Designing a nanobody against a YCII-related domain-containing protein

How can a binder cover a surface where oily side chains lie close beside charged ones? This site on a YCII-related domain-containing protein spreads over helix and strand, mixing valine, leucine and alanine with acidic and basic residues. Burying nonpolar surface is generally favorable, but any charge or backbone group that loses its water needs a new partner.

The target sequence: MFIVTVTYTAPLEDVEPLRPAHGDWLKQQIARRTLLVAGRQKALTGGVYLAPQMPVEDLGRLLATDPYVVGGVADHTVTEFTPHLVVPGLEALTVYE

The starting nanobody: DVQLVESGGGLVQPGGSLRLSCAASGFDFSIYPMSWFRQAPGKEREFIGAIYIHGGRTYYAVSEKGRFTISRDNSKNTLYLQMNSLRPEDTAVYYCAALLFNNRSRNEEDYDYWGQGTLVTVSS

Co-folded model of the target and the binder:
């Protein structure tokens, strides 16, 4: 799985005009299950996504379409991890391959 | 096969300018953040700067700010480094590198792909 950290690279006043398109993009990724969780950092410095296991270049192509990246107001950083332990009901997140 | 090939190096006088190119093939260049590093004789590789995708945000080491400009042309799969006001201390082998994520890493071990380097010599 992947933790995607979104860091704003522009003032919030330049981010705000892109927020509606970014919100629609997030809703699309949640509906398609290409992102599992998306949230905003409390410090207003960016956001965090949780993505399921996929080929790393597929994640790269997905993230390249983020309106914040297309609009030049944010960058992504990514941590890949293997979910070995999950709460009951989330066993489908564990990766065996 | 992935290749990064730097070019444009050579001998230049102090105060001069050079433009380096990095030609990329064998991977999807447009989704890779790109970086420049250099290695002076007897020293470790040091980070110069990086450019994000879409020809977007650039990031520079503090010491290089204002003299160097990183750009990219995704239609030509090419990364550029414009170097101005060159000094003898800029003499080094210059490398381009690609890192799919974490595009501001100064740790050379984090990078996925490396070029073989181009020599820049700044001499009076």

Every structure described here, and every gain, loss or lack of change, is a computational estimate rather than a measurement. Residues are numbered sequentially along each chain, with no antibody numbering scheme. All mutations are in the binder, and each mutant is compared with the template, the best design up to that point.

1. What follows from changing Y to H at position 32, where the CDR1 tyrosine rests against target E57 and hydrogen bonds to it? Predicted affinity falls sharply, and the mutant has no reliable binding position. Histidine can also form hydrogen bonds, but it is shorter and probably cannot place a donor where the tyrosine hydroxyl sits. The starting design remains the template.

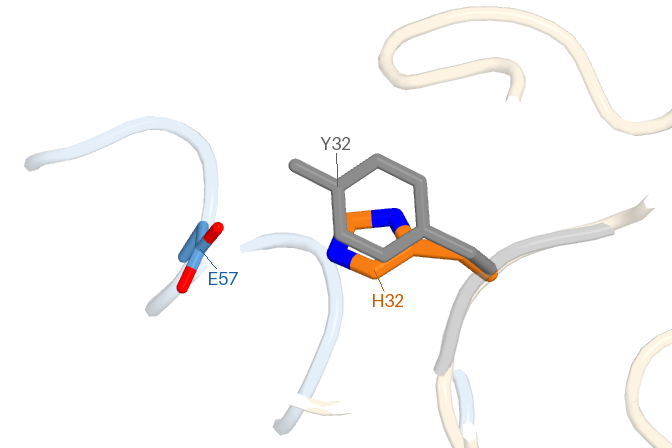
Y to H at position 32 is overlaid on the template's pose near target E57, with the old side chain gray, the new one orange and target residues blue. In every panel, a dashed line is a polar contact in that particular model; the text follows the consensus of the predictions, so the two can differ.

2. In CDR3, binder R104 forms a salt bridge with target D75, so what is the effect of R to K at position 104? The modelled interaction is about as strong as before, and the template keeps its arginine. Lysine makes the same salt bridge, which suggests that a positive charge on a flexible chain is enough for this contact.

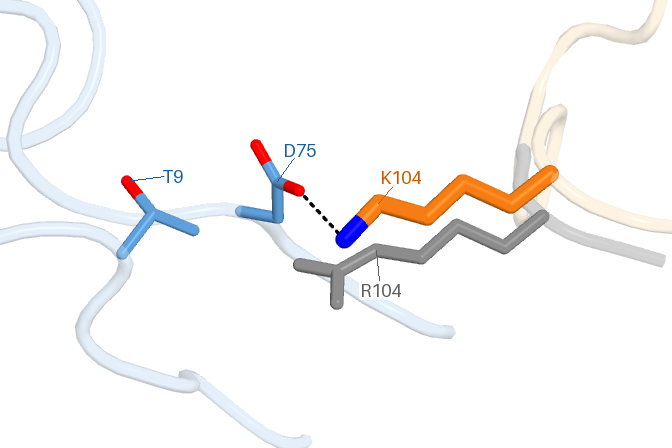
R to K at position 104 is shown with target T9 and D75.

3. What happens when CDR2 takes both H to S at position 54 and R to K at position 57? The histidine hydrogen bonds to the backbone of target A64 and lies against V69 and V70, while the arginine touches target T9 and bonds to its backbone. The modelled interaction gets much weaker, with no dependable pose, and both mutations are dropped. Serine may leave the valines uncovered, and lysine offers fewer hydrogen-bonding options, but their effects cannot be separated.

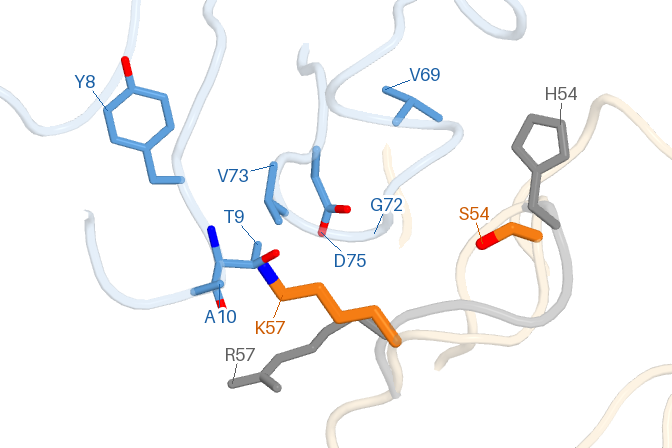
H to S at position 54 and R to K at position 57 are overlaid on the template's pose near target T9, V69, G72 and D75.

4. How does Y to A at position 32 fare, given the tyrosine's hydrogen bond and close fit with target E57? There is a large fall in predicted affinity, and the tyrosine stays. The mutant cannot be placed on the target with confidence. Alanine removes both ring and hydroxyl, so it plausibly leaves the glutamate without cover or a polar partner.

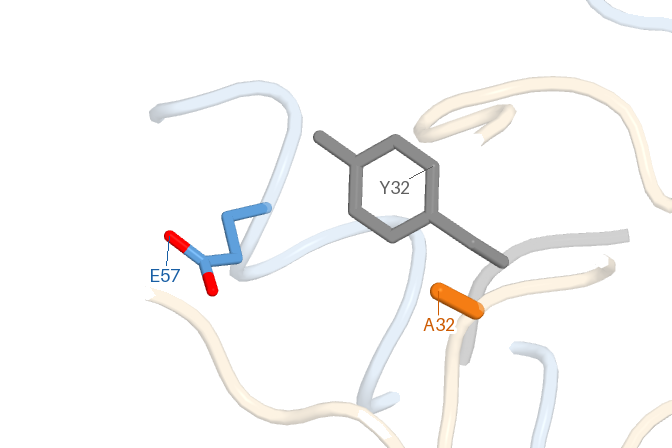
Y to A at position 32 is shown beside target E57.

5. What comes of pairing D to W at position 28 with Y to F at position 113? The CDR1 aspartate forms a salt bridge with target R61, whereas the CDR3 tyrosine has no lasting target contact. Predicted affinity drops steeply, no clear pose emerges, and the template is unchanged. Losing the charge pair is the more obvious explanation, although an effect of position 113 on the shape of CDR3 cannot be excluded.

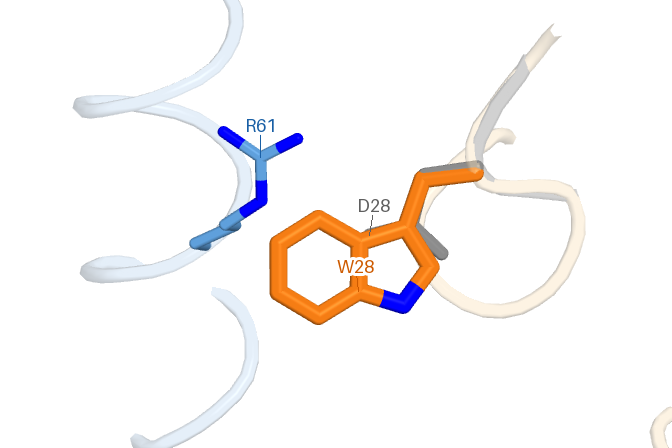
D to W at position 28 is overlaid on the template's pose beside target R61.

6. How does CDR3 respond to N to E at position 102 together with R to M at position 104? The asparagine sits against target T77 and hydrogen bonds to the backbone of V78, and the arginine pairs with target D75. The result is a far weaker modelled interaction with no trustworthy pose, so neither mutation is kept. Together they remove a positive charge and add a negative one near an acidic part of the target, which may turn attraction into repulsion.

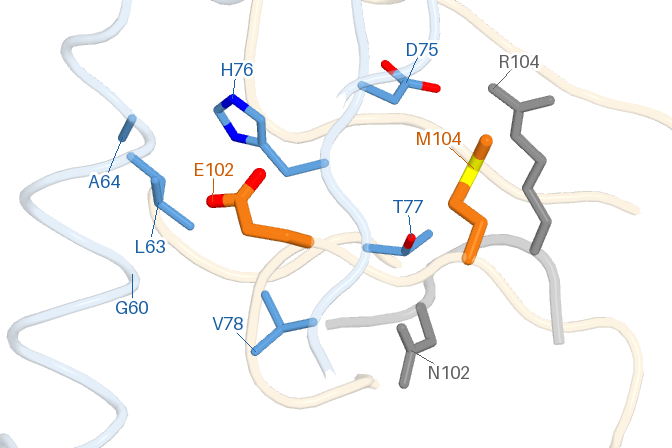
N to E at position 102 and R to M at position 104 are overlaid on the template's pose near target D75, H76, T77 and V78.

7. What does R to I at position 104 do by itself, replacing a salt-bridge partner of target D75? Predicted affinity falls, and the arginine is retained. The nanobody adopts a different pose, in which the isoleucine touches target P11 and its backbone hydrogen bonds to that of target L12. In this template, the charge pair seems to help hold the original arrangement in place.

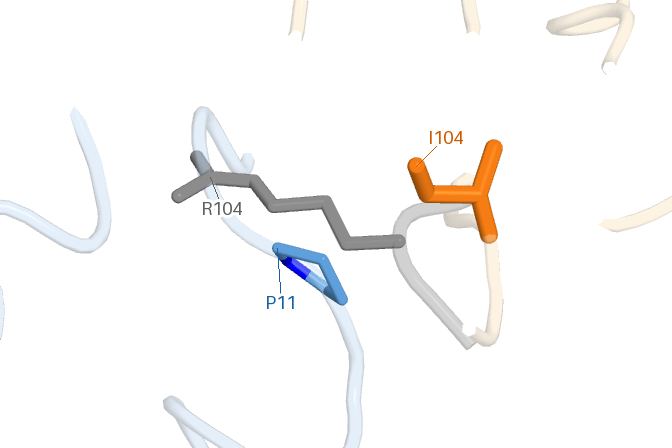
R to I at position 104 is shown near target P11, with the template overlaid on the mutant's pose.

8. What results from H to F at position 54 combined with R to P at position 104? The histidine bonds to the backbone of target A64 and touches V69 and V70, while the arginine pairs with target D75. The modelled interaction weakens greatly, and the mutant, lacking a well-defined pose, is set aside. Phenylalanine cannot supply the hydrogen bond, and proline removes the charge while restricting the loop's backbone. Either could be responsible.

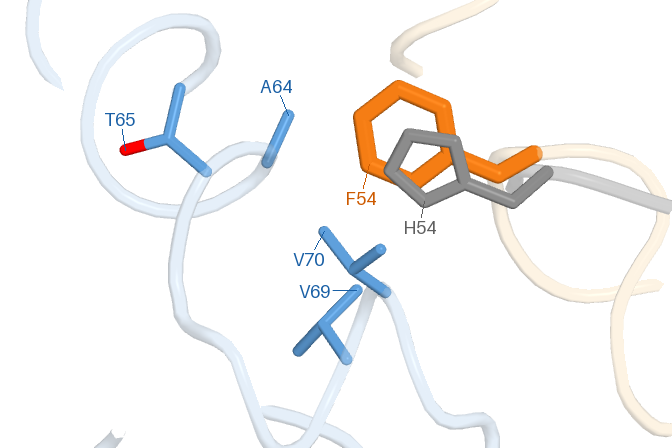
H to F at position 54 is overlaid on the template's pose among target A64, T65, V69 and V70.

9. Which way does the prediction move with I to W at position 31 and Y to N at position 59? The isoleucine fits against E57, G60 and R61 on the target helix, and the tyrosine touches target D75 and hydrogen bonds to it. Predicted affinity falls a long way, leaving no reliable pose, and the template stands. Tryptophan may be too bulky for so close an approach to the helix, and asparagine may be too short to reach the aspartate, but neither is tested alone.

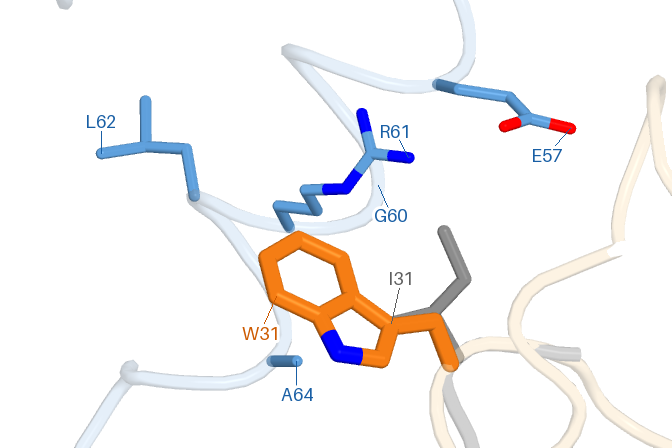
I to W at position 31 is overlaid on the template's pose near target E57, G60, R61 and A64.

10. Binder Y52 in CDR2 lies against target V69 and D75, so what happens with Y to R at position 52? The modelled interaction gets stronger, and this mutant becomes the template. The arginine forms a salt bridge with target D75. A carboxylate probably gains more from a positively charged neighbor than from an aromatic ring resting against it.

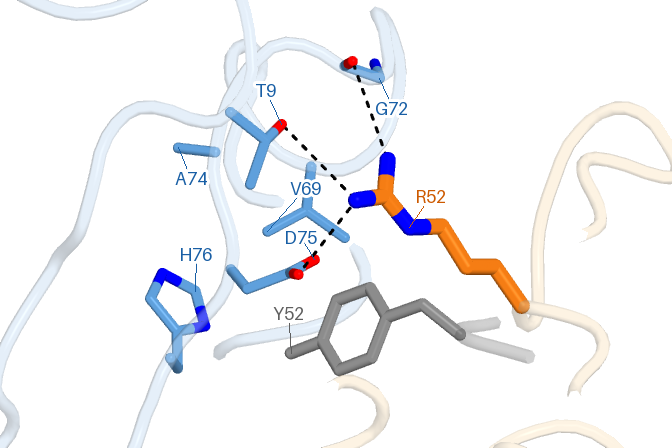
Y to R at position 52 is shown with target V69, G72, A74 and D75.

11. What is the consequence of F to Q at position 101, where the CDR3 ring nestles among target V56, L59, G60, L63 and V78? Predicted affinity falls heavily, with no dependable placement of the binder, so phenylalanine stays. These target residues form a nonpolar patch between helix and strand. Glutamine likely fills it poorly and brings an amide that is costly to bury.

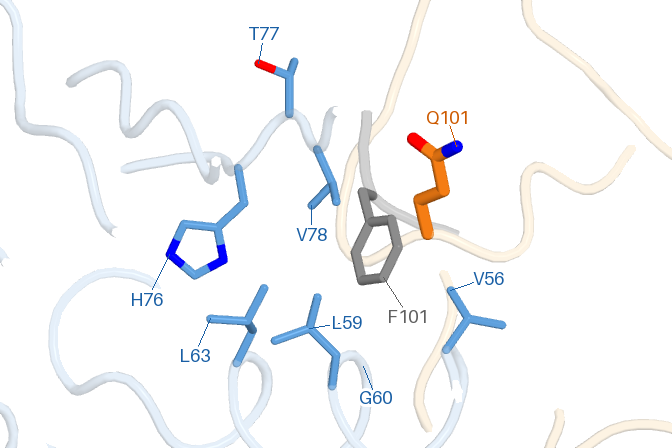
F to Q at position 101 is overlaid on the template's pose among target V56, L59, G60, L63 and V78.

12. How do Y to F at position 32 and R to P at position 52 act together? The tyrosine hydrogen bonds to target E57, and the arginine pairs with target D75. The modelled interaction gets weaker, and the pair is discarded. Phenylalanine only grazes E57, proline makes no consistent contact, and binder R57 loses its contact with target G72. Both target acids lose a polar partner, which probably explains the decline, though each mutation's share is unknown.

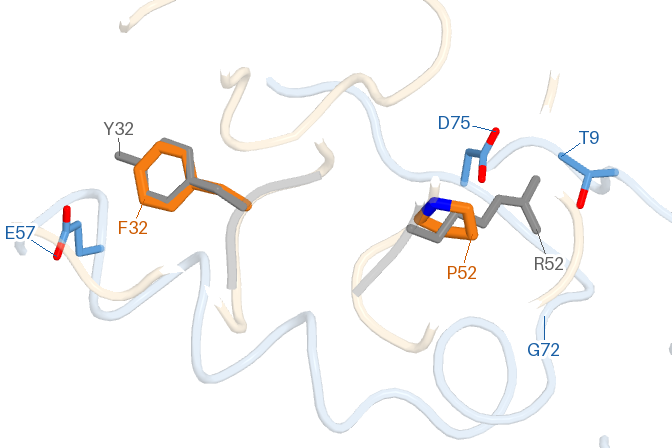
Y to F at position 32 and R to P at position 52 are shown with target T9, E57, G72 and D75.

13. What about N to R at position 103, where the CDR3 asparagine only brushes target D75? Predicted affinity rises, and the mutation joins R52 in the template. The arginine itself makes only light contact with target D75, H76 and T77, but its neighbor, binder N102, gains contact with target V69 and a hydrogen bond to the backbone of A74. The benefit may come from a resettling of the loop, helped by extra positive charge near the aspartate.

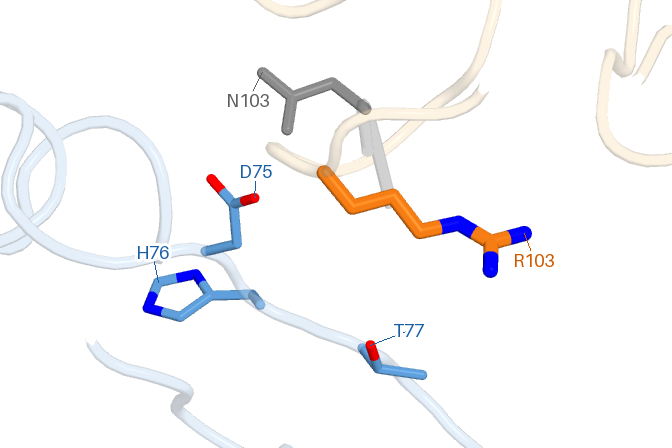
N to R at position 103 is shown beside target D75, H76 and T77.

14. What is the effect of F to N at position 27 along with I to V at position 53? The phenylalanine just reaches target E57, and the isoleucine rests on target A64 and V69. Predicted affinity goes down, so the template is kept. Neither new residue holds a contact with the target. Binder I31 shifts from target E57 and G60 toward A64, binder D28 settles against target R61, binder Y32 loses its hydrogen bond, and binder D1 comes near the like-charged target E57. Valine may be too short for its patch, and the phenylalanine may have been supporting CDR1 from within.

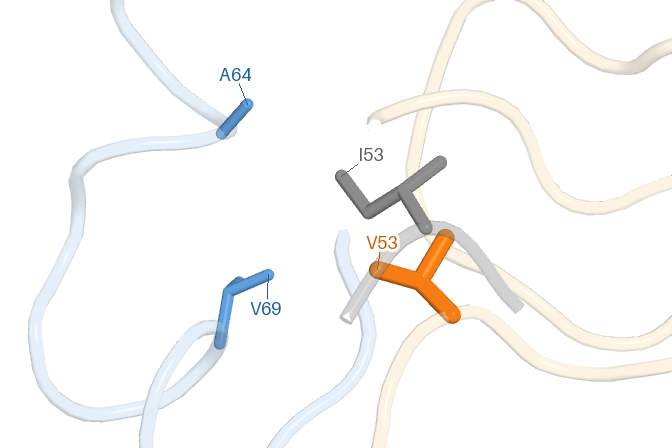
I to V at position 53 is shown with target A64 and V69.

15. What does N to T at position 102 bring? In the current template, the asparagine touches target V69 and hydrogen bonds to D75 and the backbone of A74, while its own backbone pairs with that of target H76. The modelled interaction weakens, and asparagine stays. Threonine still touches V69 and bonds to the H76 backbone, and binder R103 gains a backbone bond to H76, but position 102 no longer bonds to A74 or D75. The asparagine amide appears better suited to linking these groups along the strand.

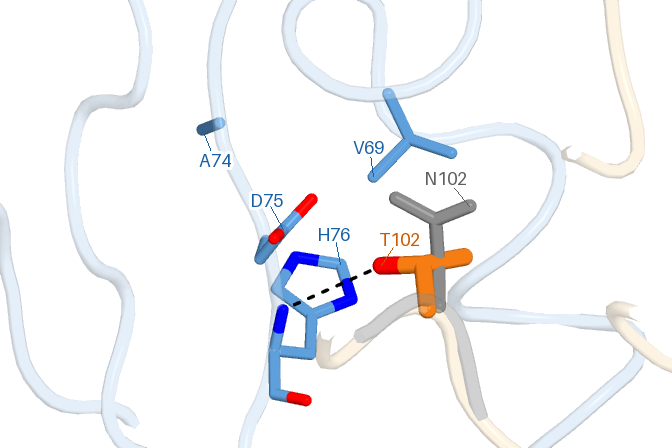
N to T at position 102 is shown with target V69, A74, D75 and H76.

16. How does this template take R to I at position 104 together with D to N at position 112? By now the arginine only skims target D75, and the CDR3 aspartate has no regular target contact. The modelled interaction gets stronger, and both mutations are carried forward. Isoleucine also skims D75, asparagine makes no lasting contact, and binder R103 now lies against target T77. Unlike in mutant 7, binder R52 and R103 are present near D75, which may make the charge at position 104 dispensable. Removing the acid at position 112 also preserves the net charge, so neither mutation can be credited alone.

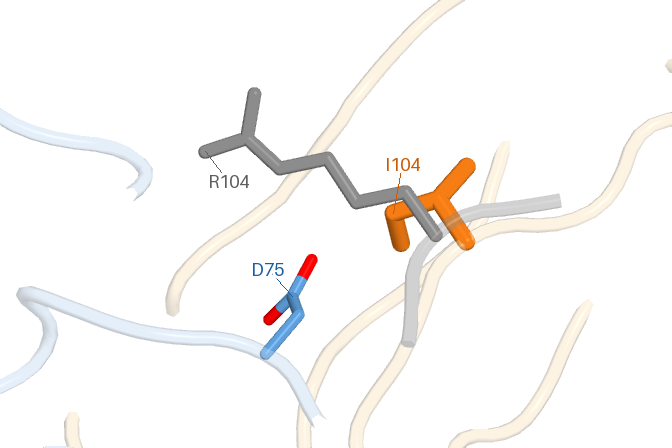
R to I at position 104 is shown beside target D75.

17. What happens when the charge is reversed by R to E at position 106, a CDR3 site with no persistent target contact? Predicted affinity is essentially unchanged, and the mutation is not adopted. The glutamate makes no lasting contact either, so this position is probably too far from the target for its charge to count for much.

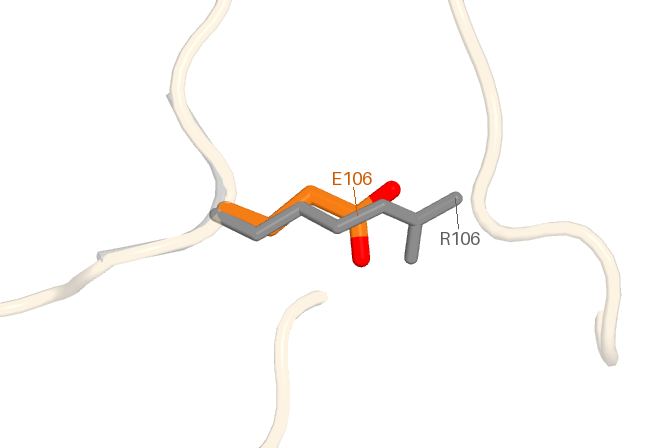
R to E at position 106 is shown, with no target residue near enough to draw.

18. What follows from S to G at position 30, where the CDR1 serine has no consistent contact with the target? The modelled interaction holds about level, and the template keeps serine. Glycine also stays out of the interface. Binder D28 comes close to the like-charged target E57, perhaps because the loop is more flexible, but at no evident cost.

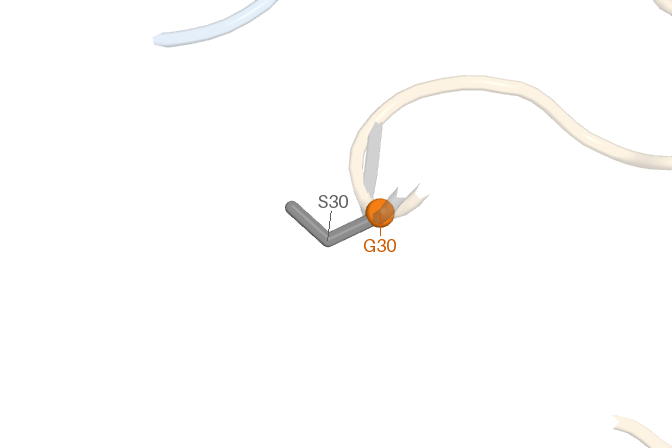
S to G at position 30 is shown, with no target residue within drawing range.

The best design overall is mutant 16, which carries Y to R at position 52, N to R at position 103, R to I at position 104 and D to N at position 112. Its predicted affinity is far above that of the starting nanobody, and its interface is modelled with confidence.

Its sequence: DVQLVESGGGLVQPGGSLRLSCAASGFDFSIYPMSWFRQAPGKEREFIGAIRIHGGRTYYAVSEKGRFTISRDNSKNTLYLQMNSLRPEDTAVYYCAALLFNRISRNEEDYNYWGQGTLVTVSS

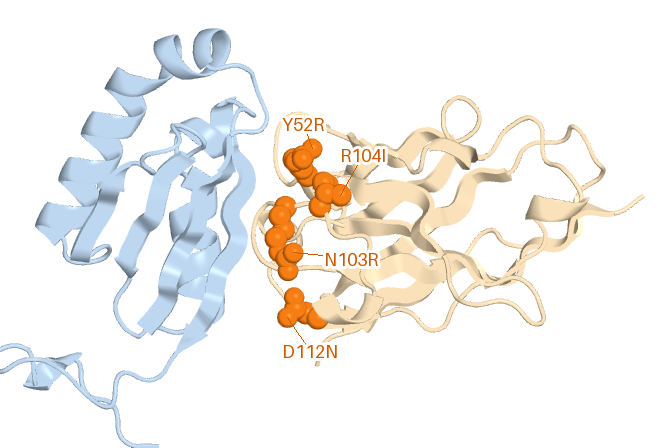
The whole final complex is shown with the target pale blue, the binder pale orange and the side chains that differ from the start as orange spheres.

What does this target want from a binder? Along its helical surface, the predictions favor close nonpolar fits bordered by matched polar groups. Binder F101 supplies a large hydrophobic ring for the patch around target L59, L63 and V78, and binder Y32 offers a hydroxyl with the reach to meet target E57. Single mutations support both choices. Paired mutations suggest, less firmly, keeping an acid at position 28 for target R61, isoleucines at positions 31 and 53, and a histidine at position 54 that bonds to the target A64 backbone while covering V69 and V70.

Along the strand, the predictions favor positive charge and hydrogen bonding around target D75: arginine at position 52 for the salt bridge, asparagine at position 102 for the aspartate and nearby backbone, and arginine at position 103 lying along target D75 to T77. With these in place, position 104 can give up its charge, at least alongside asparagine at position 112. Positions 30 and 106 tolerate the mutations tried. The changes to avoid are a polar side chain at position 101, a shorter one at position 32, loss of the amide at position 102, and any that leave target E57, R61 or D75 without a complementary partner.